Scientist: The target is a serine/threonine-protein phosphatase from a Candidatus Aenigmatarchaeota archaeon.

Target sequence: MRVLCFGKSVQGRDHLENEDGFLIDEKLRLFAVADGVSEPKGGKEASQKVLKYLKESFEGDLKKAFEEANKKFVKEKEKNFFEGYCTLSAVHIKEKFLEACNVGDSPIFLFRDKEIESLGFIDKMLGTSVLTQAMGEEFIRVHETKKELKAGDWVLIATDGITDVLSEKEILKIIENFEDVKKVCEKIIEEAEKKISFYNDDKTLIVIKVSE

Starting minibinder: SEEEQARAEDQAADLADALVVAGFRAFMEAQEEAGAEEFDEEIARESEAAFVVELRAQLLEFADDNGLSDETYERYVKYGRSQLREMLRRSRRR

Co-folded model of the target and the binder:
């Protein structure tokens, strides 16, 4: 089964720096996004460190890699009095099987047969912007979803800067109109950038296409 | 069995998560009723204290019903308290 991917991250106009990050490791077939949360600062460092620890901790079991990455990050926060936190959403593909894991509100989507399925669980209190958990906390519960992939599947991993301004239907329409992972990724970000909002957040997206 | 224990612990965590959401909702409601325009530390302390009472009561009943040890019970109390504290901390930046 072939896997094609493209990722892009753009700084929000209302941010001093891009606090999002992403990881694409085509050899491991490991794909992740992280949305940094400053409290009041450290969001960029948090996303960068968590992605690094995820890759270092990955030994084939994505949920265990999340747990080990968080242990390393919590230990570093305690040692260095570091304040930042982040979301983490990741996908690992082995043969025809996908494992999706998340902590926080960065969504993972499967597009199949013109339908959208959310893989994972959004850790945000309904009706608010408050995360119910994040990487860097002493206790986390890693959400895990496993799927058998089919040729023609698309998998998207996004930060909320995209999904706060674009609906799932708008994203699906773009996927249906373009066949190339780079064009889809760039078009989704372009459409998100056109939306008028008081807060222009960092936007990060990984687009994955599964073929024979 | 180890599988029965793991399921019960997963359910204990689910219960704690639901109580955390309810506890944070109660905090937000208390701030609204008081007319607080900013995070109010005393309301947060009072809300957390009330939450811990409810968390302990419901987790104790669950643990008794499912044969969980006192050590496991206390672990999920600590978990729930930590989760609410983190949500309160994040909301201070509003």
């Amino acid at each position: 089964m072939r896997v094609l991917c493209f990722g892009k991250s753009v700084q929000g106009r209302d941010h001093l720096e891009n606090e999002d990050g992403f990881l694409i490791d085509e050899k491991l077939r490991l794909f992740a996004v992280a949305d940094g949360v400053s409290e009041p600062k450290g969001g960029k460092e948090a996303s960068q460190k968590v992605l690094k620890y995820l890759k270092e901790s990955f030994e084939g079991d994505l949920k265990k890699a999340f747990e080990e990455a968080n242990k390393k990050f919590v230990k570093e926060k305690e040692k260095n009095f570091f304040e930042g936190y982040c979301t983490l959403s990741a996908v690992h593909i082995k043969e025809k099987f996908l494992e999706a894991c998340n902590v926080g509100d960065s969504p993972i989507f499967l597009f199949r047969d013109k339908e959208i399925e959310s893989l994972g669980f959004i850790d945000k209190m309904l009706g608010t912007s408050v995360l119910t958990q994040a990487m860097g906390e002493e206790f986390i519960r890693v959400h895990e979803t496993k799927k058998e992939l089919k040729a023609g599947d698309w998998v998207l991993i996004a930060t909320d800067g995209i999904t706060d301004v674009l609906s799932e239907k708008e994203i699906l329409k773009i996927i249906e109109n373009f066949e190339d992972v780079k064009k889809v990724c760039e078009k989704i970000i372009e459409e998100a950038e056109k939306k008028i909002s008081f807060y222009n957040d960092d936007k990060t997206l990984i687009v994955i296409k599964v073929s024979e | 069995s180890e599988e029965e224990q793991a399921r019960a612990e997963d359910q204990a965590a689910d219960l704690a998560d639901a109580l955390v959401v309810a506890g944070f909702r109660a905090f937000m409601e208390a701030q609204e009723e008081a007319g607080a325009e900013e995070f109010d530390e005393e309301i947060a302390r009072e809300s957390e204290a009330a939450f811990v009472v409810e968390l302990r009561a419901q987790l104790l009943e669950f643990a008794d019903d499912n044969g969980l040890s006192d050590e496991t019970y206390e672990r999920y109390v600590k978990y729930g308290r930590s989760q609410l504290r983190e949500m309160l901390r994040r909301s201070r930046r509003r």

All structures and binding outcomes here are computed predictions, not measurements.

Would you keep or drop the binder mutant with Ala13 to Gly, Arg93 to Gln and Arg94 to Ala?

Colleague: Drop it; predicted binding suffers. Ala13 rests against target Arg141, while glycine offers a backbone hydrogen bond instead. The other positions hardly engage the target, so the missing methyl, or glycine's tendency to loosen helices, may be responsible.

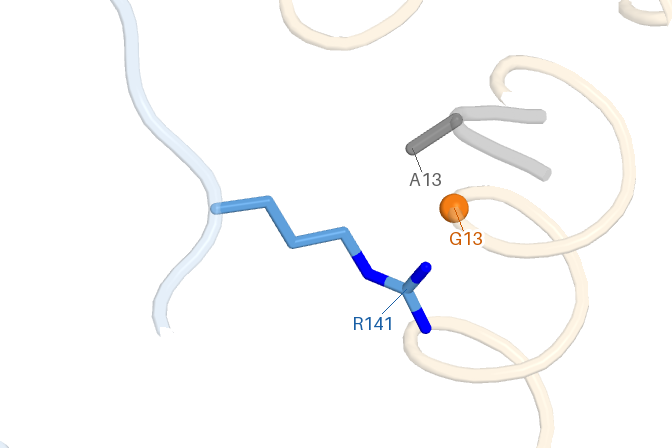
Ala13 to Gly beside target Arg141, with the old side chain gray, the new orange and target residues blue. Each close-up shows one of several predicted models, with close polar atoms joined by dashes; the discussion ignores those that don't recur across predictions.

Scientist: How do Phe24 to Ile, Ser82 to Asn and Arg89 to Val alter the interaction?

Colleague: The modeled interaction is diminished. Ile24 keeps target Met125 but loses Val130, and Val89 cannot hydrogen-bond to target Tyr85. Either loss could matter. Asn82 still meets target Phe139.

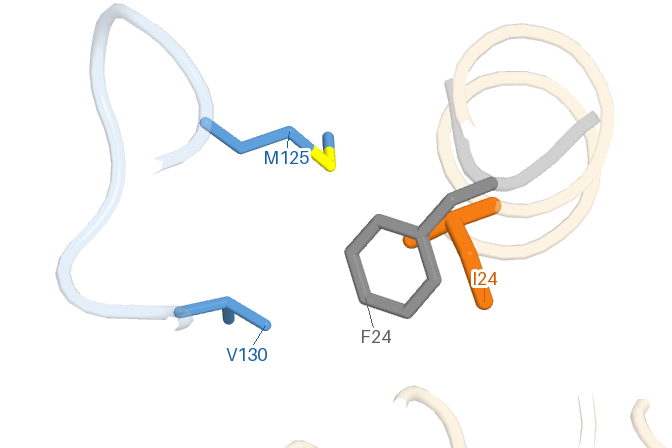
Phe24 to Ile, with target Met125 and Val130.

Scientist: How does a mutant with Asp10 to Thr, Met28 to Tyr, Gln83 to Met and Arg94 to Lys fare against the parent sequence?

Colleague: It is predicted to fare worse. The binder gives up Asp10's salt bridge to target Arg141, Met28's packing against target Met125 and Thr128, and Gln83's hydrogen bond to the target's Thr132 backbone. These losses cannot be weighed separately.

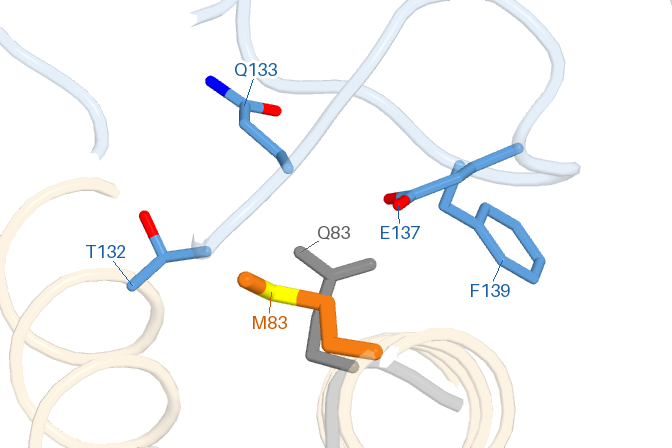
Gln83 to Met, with target Thr132 and Gln133.

Scientist: True or false: Ala13 to Ile, Glu86 to Tyr and Arg93 to Lys together outperform the parent sequence.

Colleague: False; predicted binding is far worse. Binder Ala13 and Glu86 lie against target Arg141 and Glu137, respectively. Larger replacements might crowd them, but the mutant has no reliable placement to confirm that.

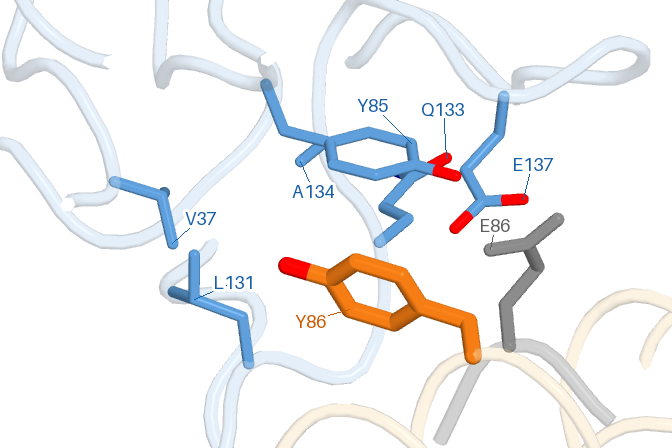
Glu86 to Tyr, with target Tyr85 and Glu137.

Scientist: Keep or drop Phe24 to Gly, Gln83 to Trp, Glu86 to Arg and Arg89 to Lys?

Colleague: Drop them; expected binding suffers greatly, and the docking is uncertain. Glycine removes the ring covering target Met125 and Val130, while tryptophan may be too bulky beside target Thr132.

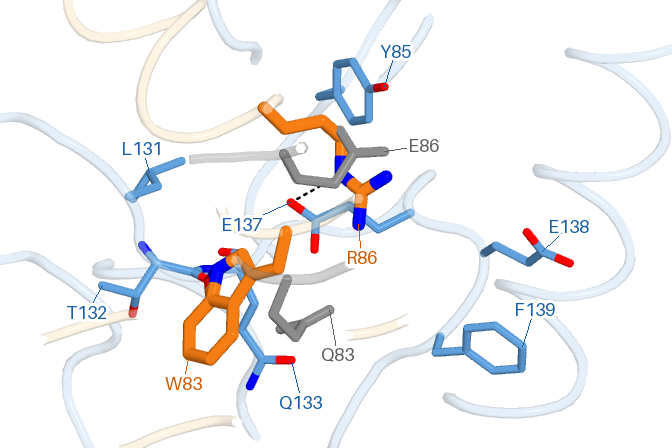
Gln83 to Trp and Glu86 to Arg, with target Thr132 and Glu137.

Scientist: State how Arg25 to Trp, Glu86 to Gln and Arg90 to Lys alter the interaction.

Colleague: It is sharply diminished in the prediction, leaving no trustworthy arrangement. In the parent sequence, Arg25 and Arg90 hydrogen-bond to the target backbone at Leu126 and Leu131, and Arg90 pairs with target Glu137. Lysine keeps the charge but perhaps cannot do both jobs.

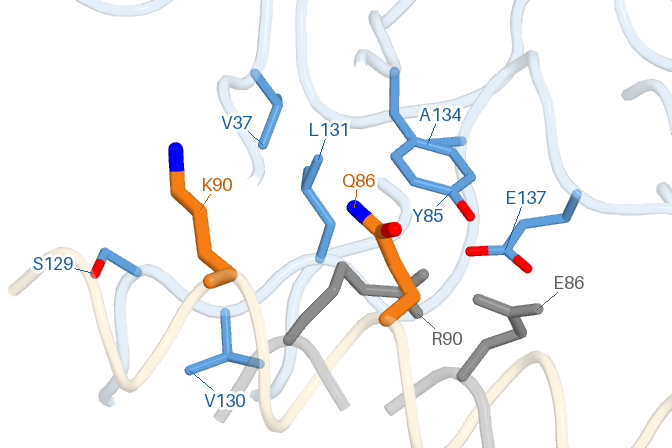
Arg90 to Lys and Glu86 to Gln, with target Leu131 and Glu137.

Scientist: How does the binder fare with Asp17 to Gln, Tyr79 to Phe, Glu86 to Tyr and Met87 to Arg?

Colleague: Far worse, by prediction. Gln17 lacks the charge that pairs with target Arg141, and Arg87 brings charge where methionine nestles against target Met125, Val130 and Thr132. Both are plausible costs, though the new contacts are unresolved.

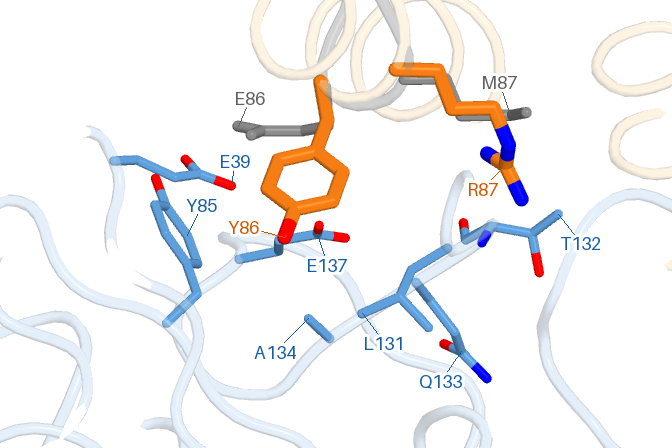
Glu86 to Tyr and Met87 to Arg, overlaid on the parent's pose, with target Thr132 and Glu137.

Scientist: True or false: Asp10 to Met, Arg90 to Tyr and Arg94 to Thr improve on the parent sequence.

Colleague: False; this mutant is expected to underperform badly. Tyr90 packs against target Tyr85 and Leu131 and hydrogen-bonds to Glu137, yet its salt bridge is gone, as is Asp10's to target Arg141. Extra packing apparently cannot replace those charge pairs.

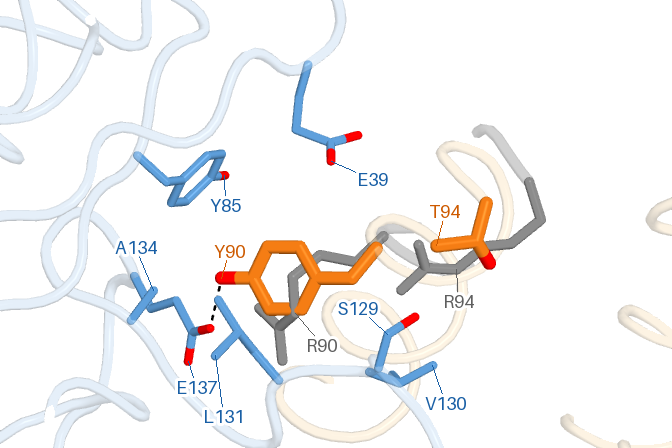
Arg90 to Tyr and Arg94 to Thr, with target Tyr85, Ser129 and Glu137.

Scientist: Would you keep Ala13 to Leu, Glu86 to Gly, Arg89 to Asp and Arg93 to Asn?

Colleague: Keep them; predicted binding improves, and this becomes the parent sequence. Leu13 maintains packing against target Arg141. Asp89 retains a hydrogen bond to target Tyr85 and adds packing there, while Asn93 bonds to the target's Pro40 backbone. Binder Ser82 and Gln83 also gain hydrogen bonds.

Gly86 removes an acid beside target Glu137, possibly easing repulsion. However, the mutants with Tyr, Arg or Gln there also remove it and lose, so small size or the accompanying substitutions may matter.

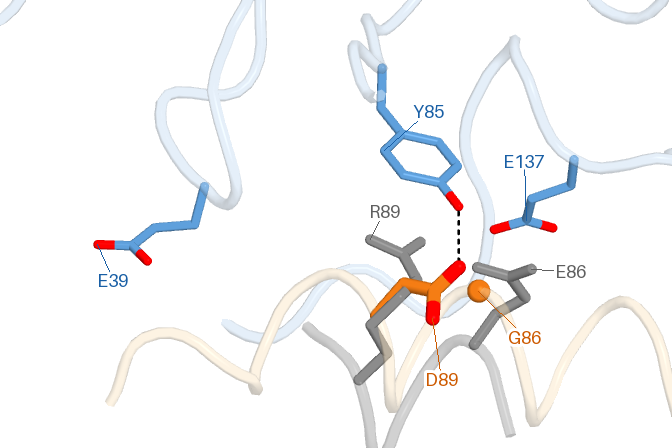
Arg89 to Asp and Glu86 to Gly, with target Glu39, Tyr85 and Glu137.

Scientist: What do Leu13 to Asn, Val21 to Ile, Asp89 to Phe and Arg90 to Leu do to the interaction?

Colleague: They greatly weaken it in the model. All still pack against the target, but Phe89 loses the hydrogen bond to target Tyr85, and Leu90 can neither bond to target Leu131's backbone nor pair with Glu137. This patch seems to need polar partners.

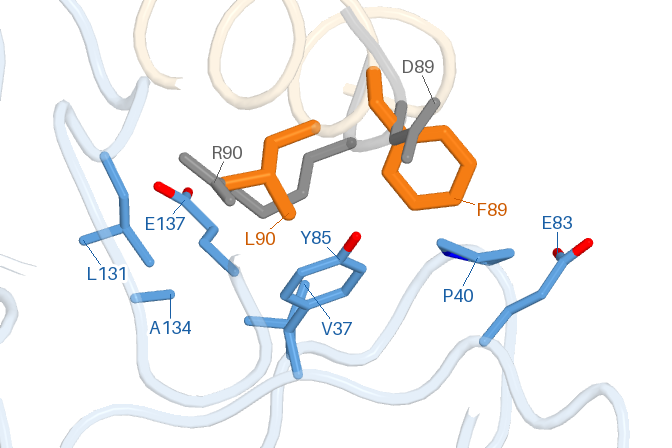
Arg90 to Leu and Asp89 to Phe, with target Pro40, Tyr85 and Glu137.

Scientist: Briefly, how do Met28 to Gln, Asp70 to Leu and Gln83 to Ala fare?

Colleague: They are predicted to fare better, and all enter the parent sequence. The contacts don't readily explain why. Position 28 still grazes target Met125, position 70 has no stable contact, and Ala83 surrenders a hydrogen bond to target Gln133. Binder Arg90 gains packing against target Pro40, but binder Asp10 loses its salt bridge.

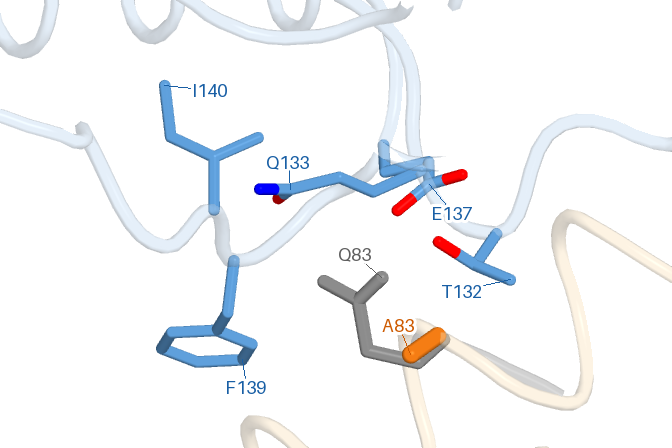
Gln83 to Ala, with target Thr132, Gln133 and Glu137.

Scientist: True or false: Phe24 to Leu, Gln28 to Met and Ala83 to Ile beat this parent sequence.

Colleague: False; computed binding falls steeply, with no dependable pose. Met28 merely restores an earlier residue, so suspicion falls on losing the ring against target Met125 or fitting branched isoleucine beside target Thr132.

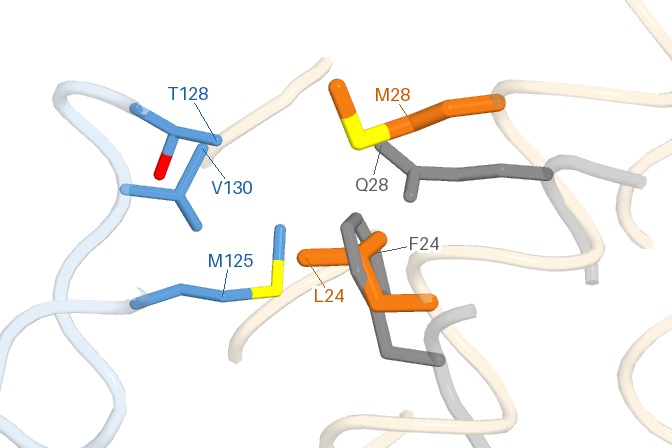
Phe24 to Leu and Gln28 to Met, with target Met125, Thr128 and Val130.

Scientist: Keep or drop Phe24 to Tyr, Lys78 to Gly, Tyr79 to Gln and Ala83 to Gly?

Colleague: Drop them; predicted binding suffers heavily. Tyr24 adds contact with target Val130, but Gly78 only brushes target Phe139, and Gln79 loses target Ile140 and Arg141. The glycines may also destabilize the binder's third helix.

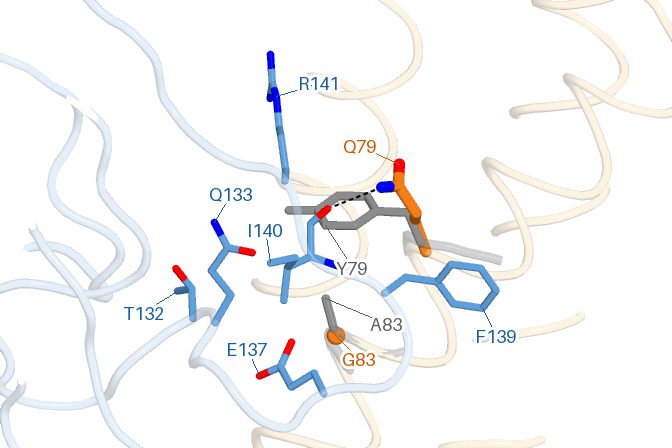
Tyr79 to Gln and Ala83 to Gly, with target Phe139, Ile140 and Arg141.

Scientist: How do Leu13 to Phe, Phe24 to Lys, Gly86 to Ser and Arg90 to Glu affect the interaction?

Colleague: It is predicted to be much diminished, and the binder cannot be placed reliably. Glu90 could repel target Glu137, formerly a salt-bridge partner, while Lys24 would bring charge to the target's nonpolar Met125.

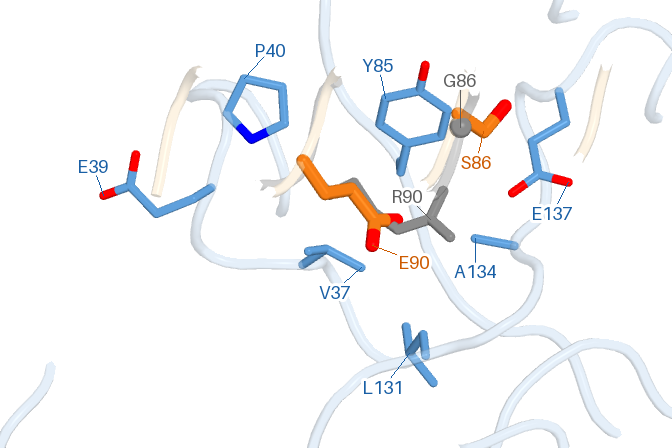
Arg90 to Glu and Gly86 to Ser, overlaid on the parent's pose, with target Tyr85 and Glu137.

Scientist: How does a mutant with Val21 to Ala, Phe24 to Tyr, Arg25 to Glu and Met87 to Val compare?

Colleague: It fares worse in the prediction. Tyr24 and Val87 preserve their contacts, but Ala21 scarcely reaches target Met125 and Glu25 lets go of it. Thinner coverage of that methionine is a likely cost.

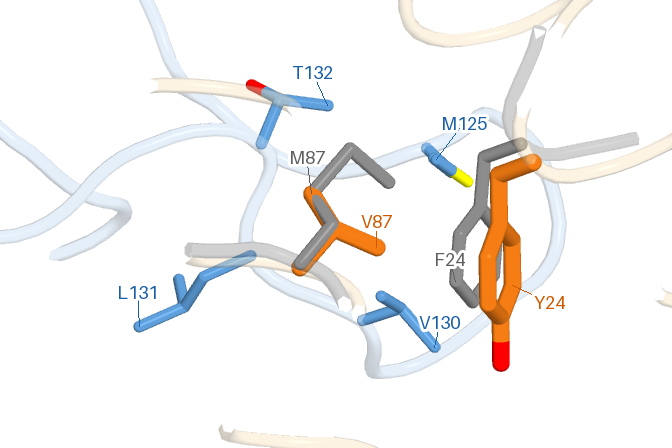
Met87 to Val and Phe24 to Tyr, with target Met125 and Thr132.

Scientist: Which design comes out best overall?

Colleague: The one carrying Leu13, Gln28, Leu70, Ala83, Gly86, Asp89 and Asn93. It has a confidently modeled interface and is predicted to bind far better than the start.

Final sequence: SEEEQARAEDQALDLADALVVAGFRAFQEAQEEAGAEEFDEEIARESEAAFVVELRAQLLEFADDNGLSLETYERYVKYGRSALRGMLDRSRNR

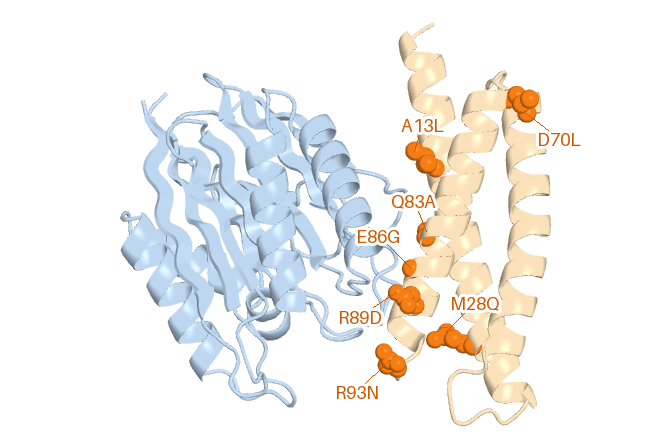
The final complex, with the target pale blue, the binder pale orange and side chains that differ from the start as orange spheres.

Scientist: What does this target want from a binder?

Colleague: The predictions favor two helices laid against its loops, though grouped substitutions leave each residue's role an inference. On the binder's first helix, acidic Asp14 and Asp17 pair with target Arg141 while Leu13 packs alongside. Binder Val21, Phe24 and Arg25, with Met87 from the third helix, supply nonpolar surface around target Met125.

Along that third helix, Lys78 and aromatic Tyr79 cover target Phe139, and Ser82's hydroxyl suits the nearby target backbone. Binder Asp89 hydrogen-bonds to target Tyr85, and binder Arg90 links target Leu131's backbone with Glu137.

The favored design has small residues at binder positions 83 and 86. The predictions argue against adding bulk there, trimming the side chains around target Met125 and Phe139, or replacing binder Phe24 or Arg90.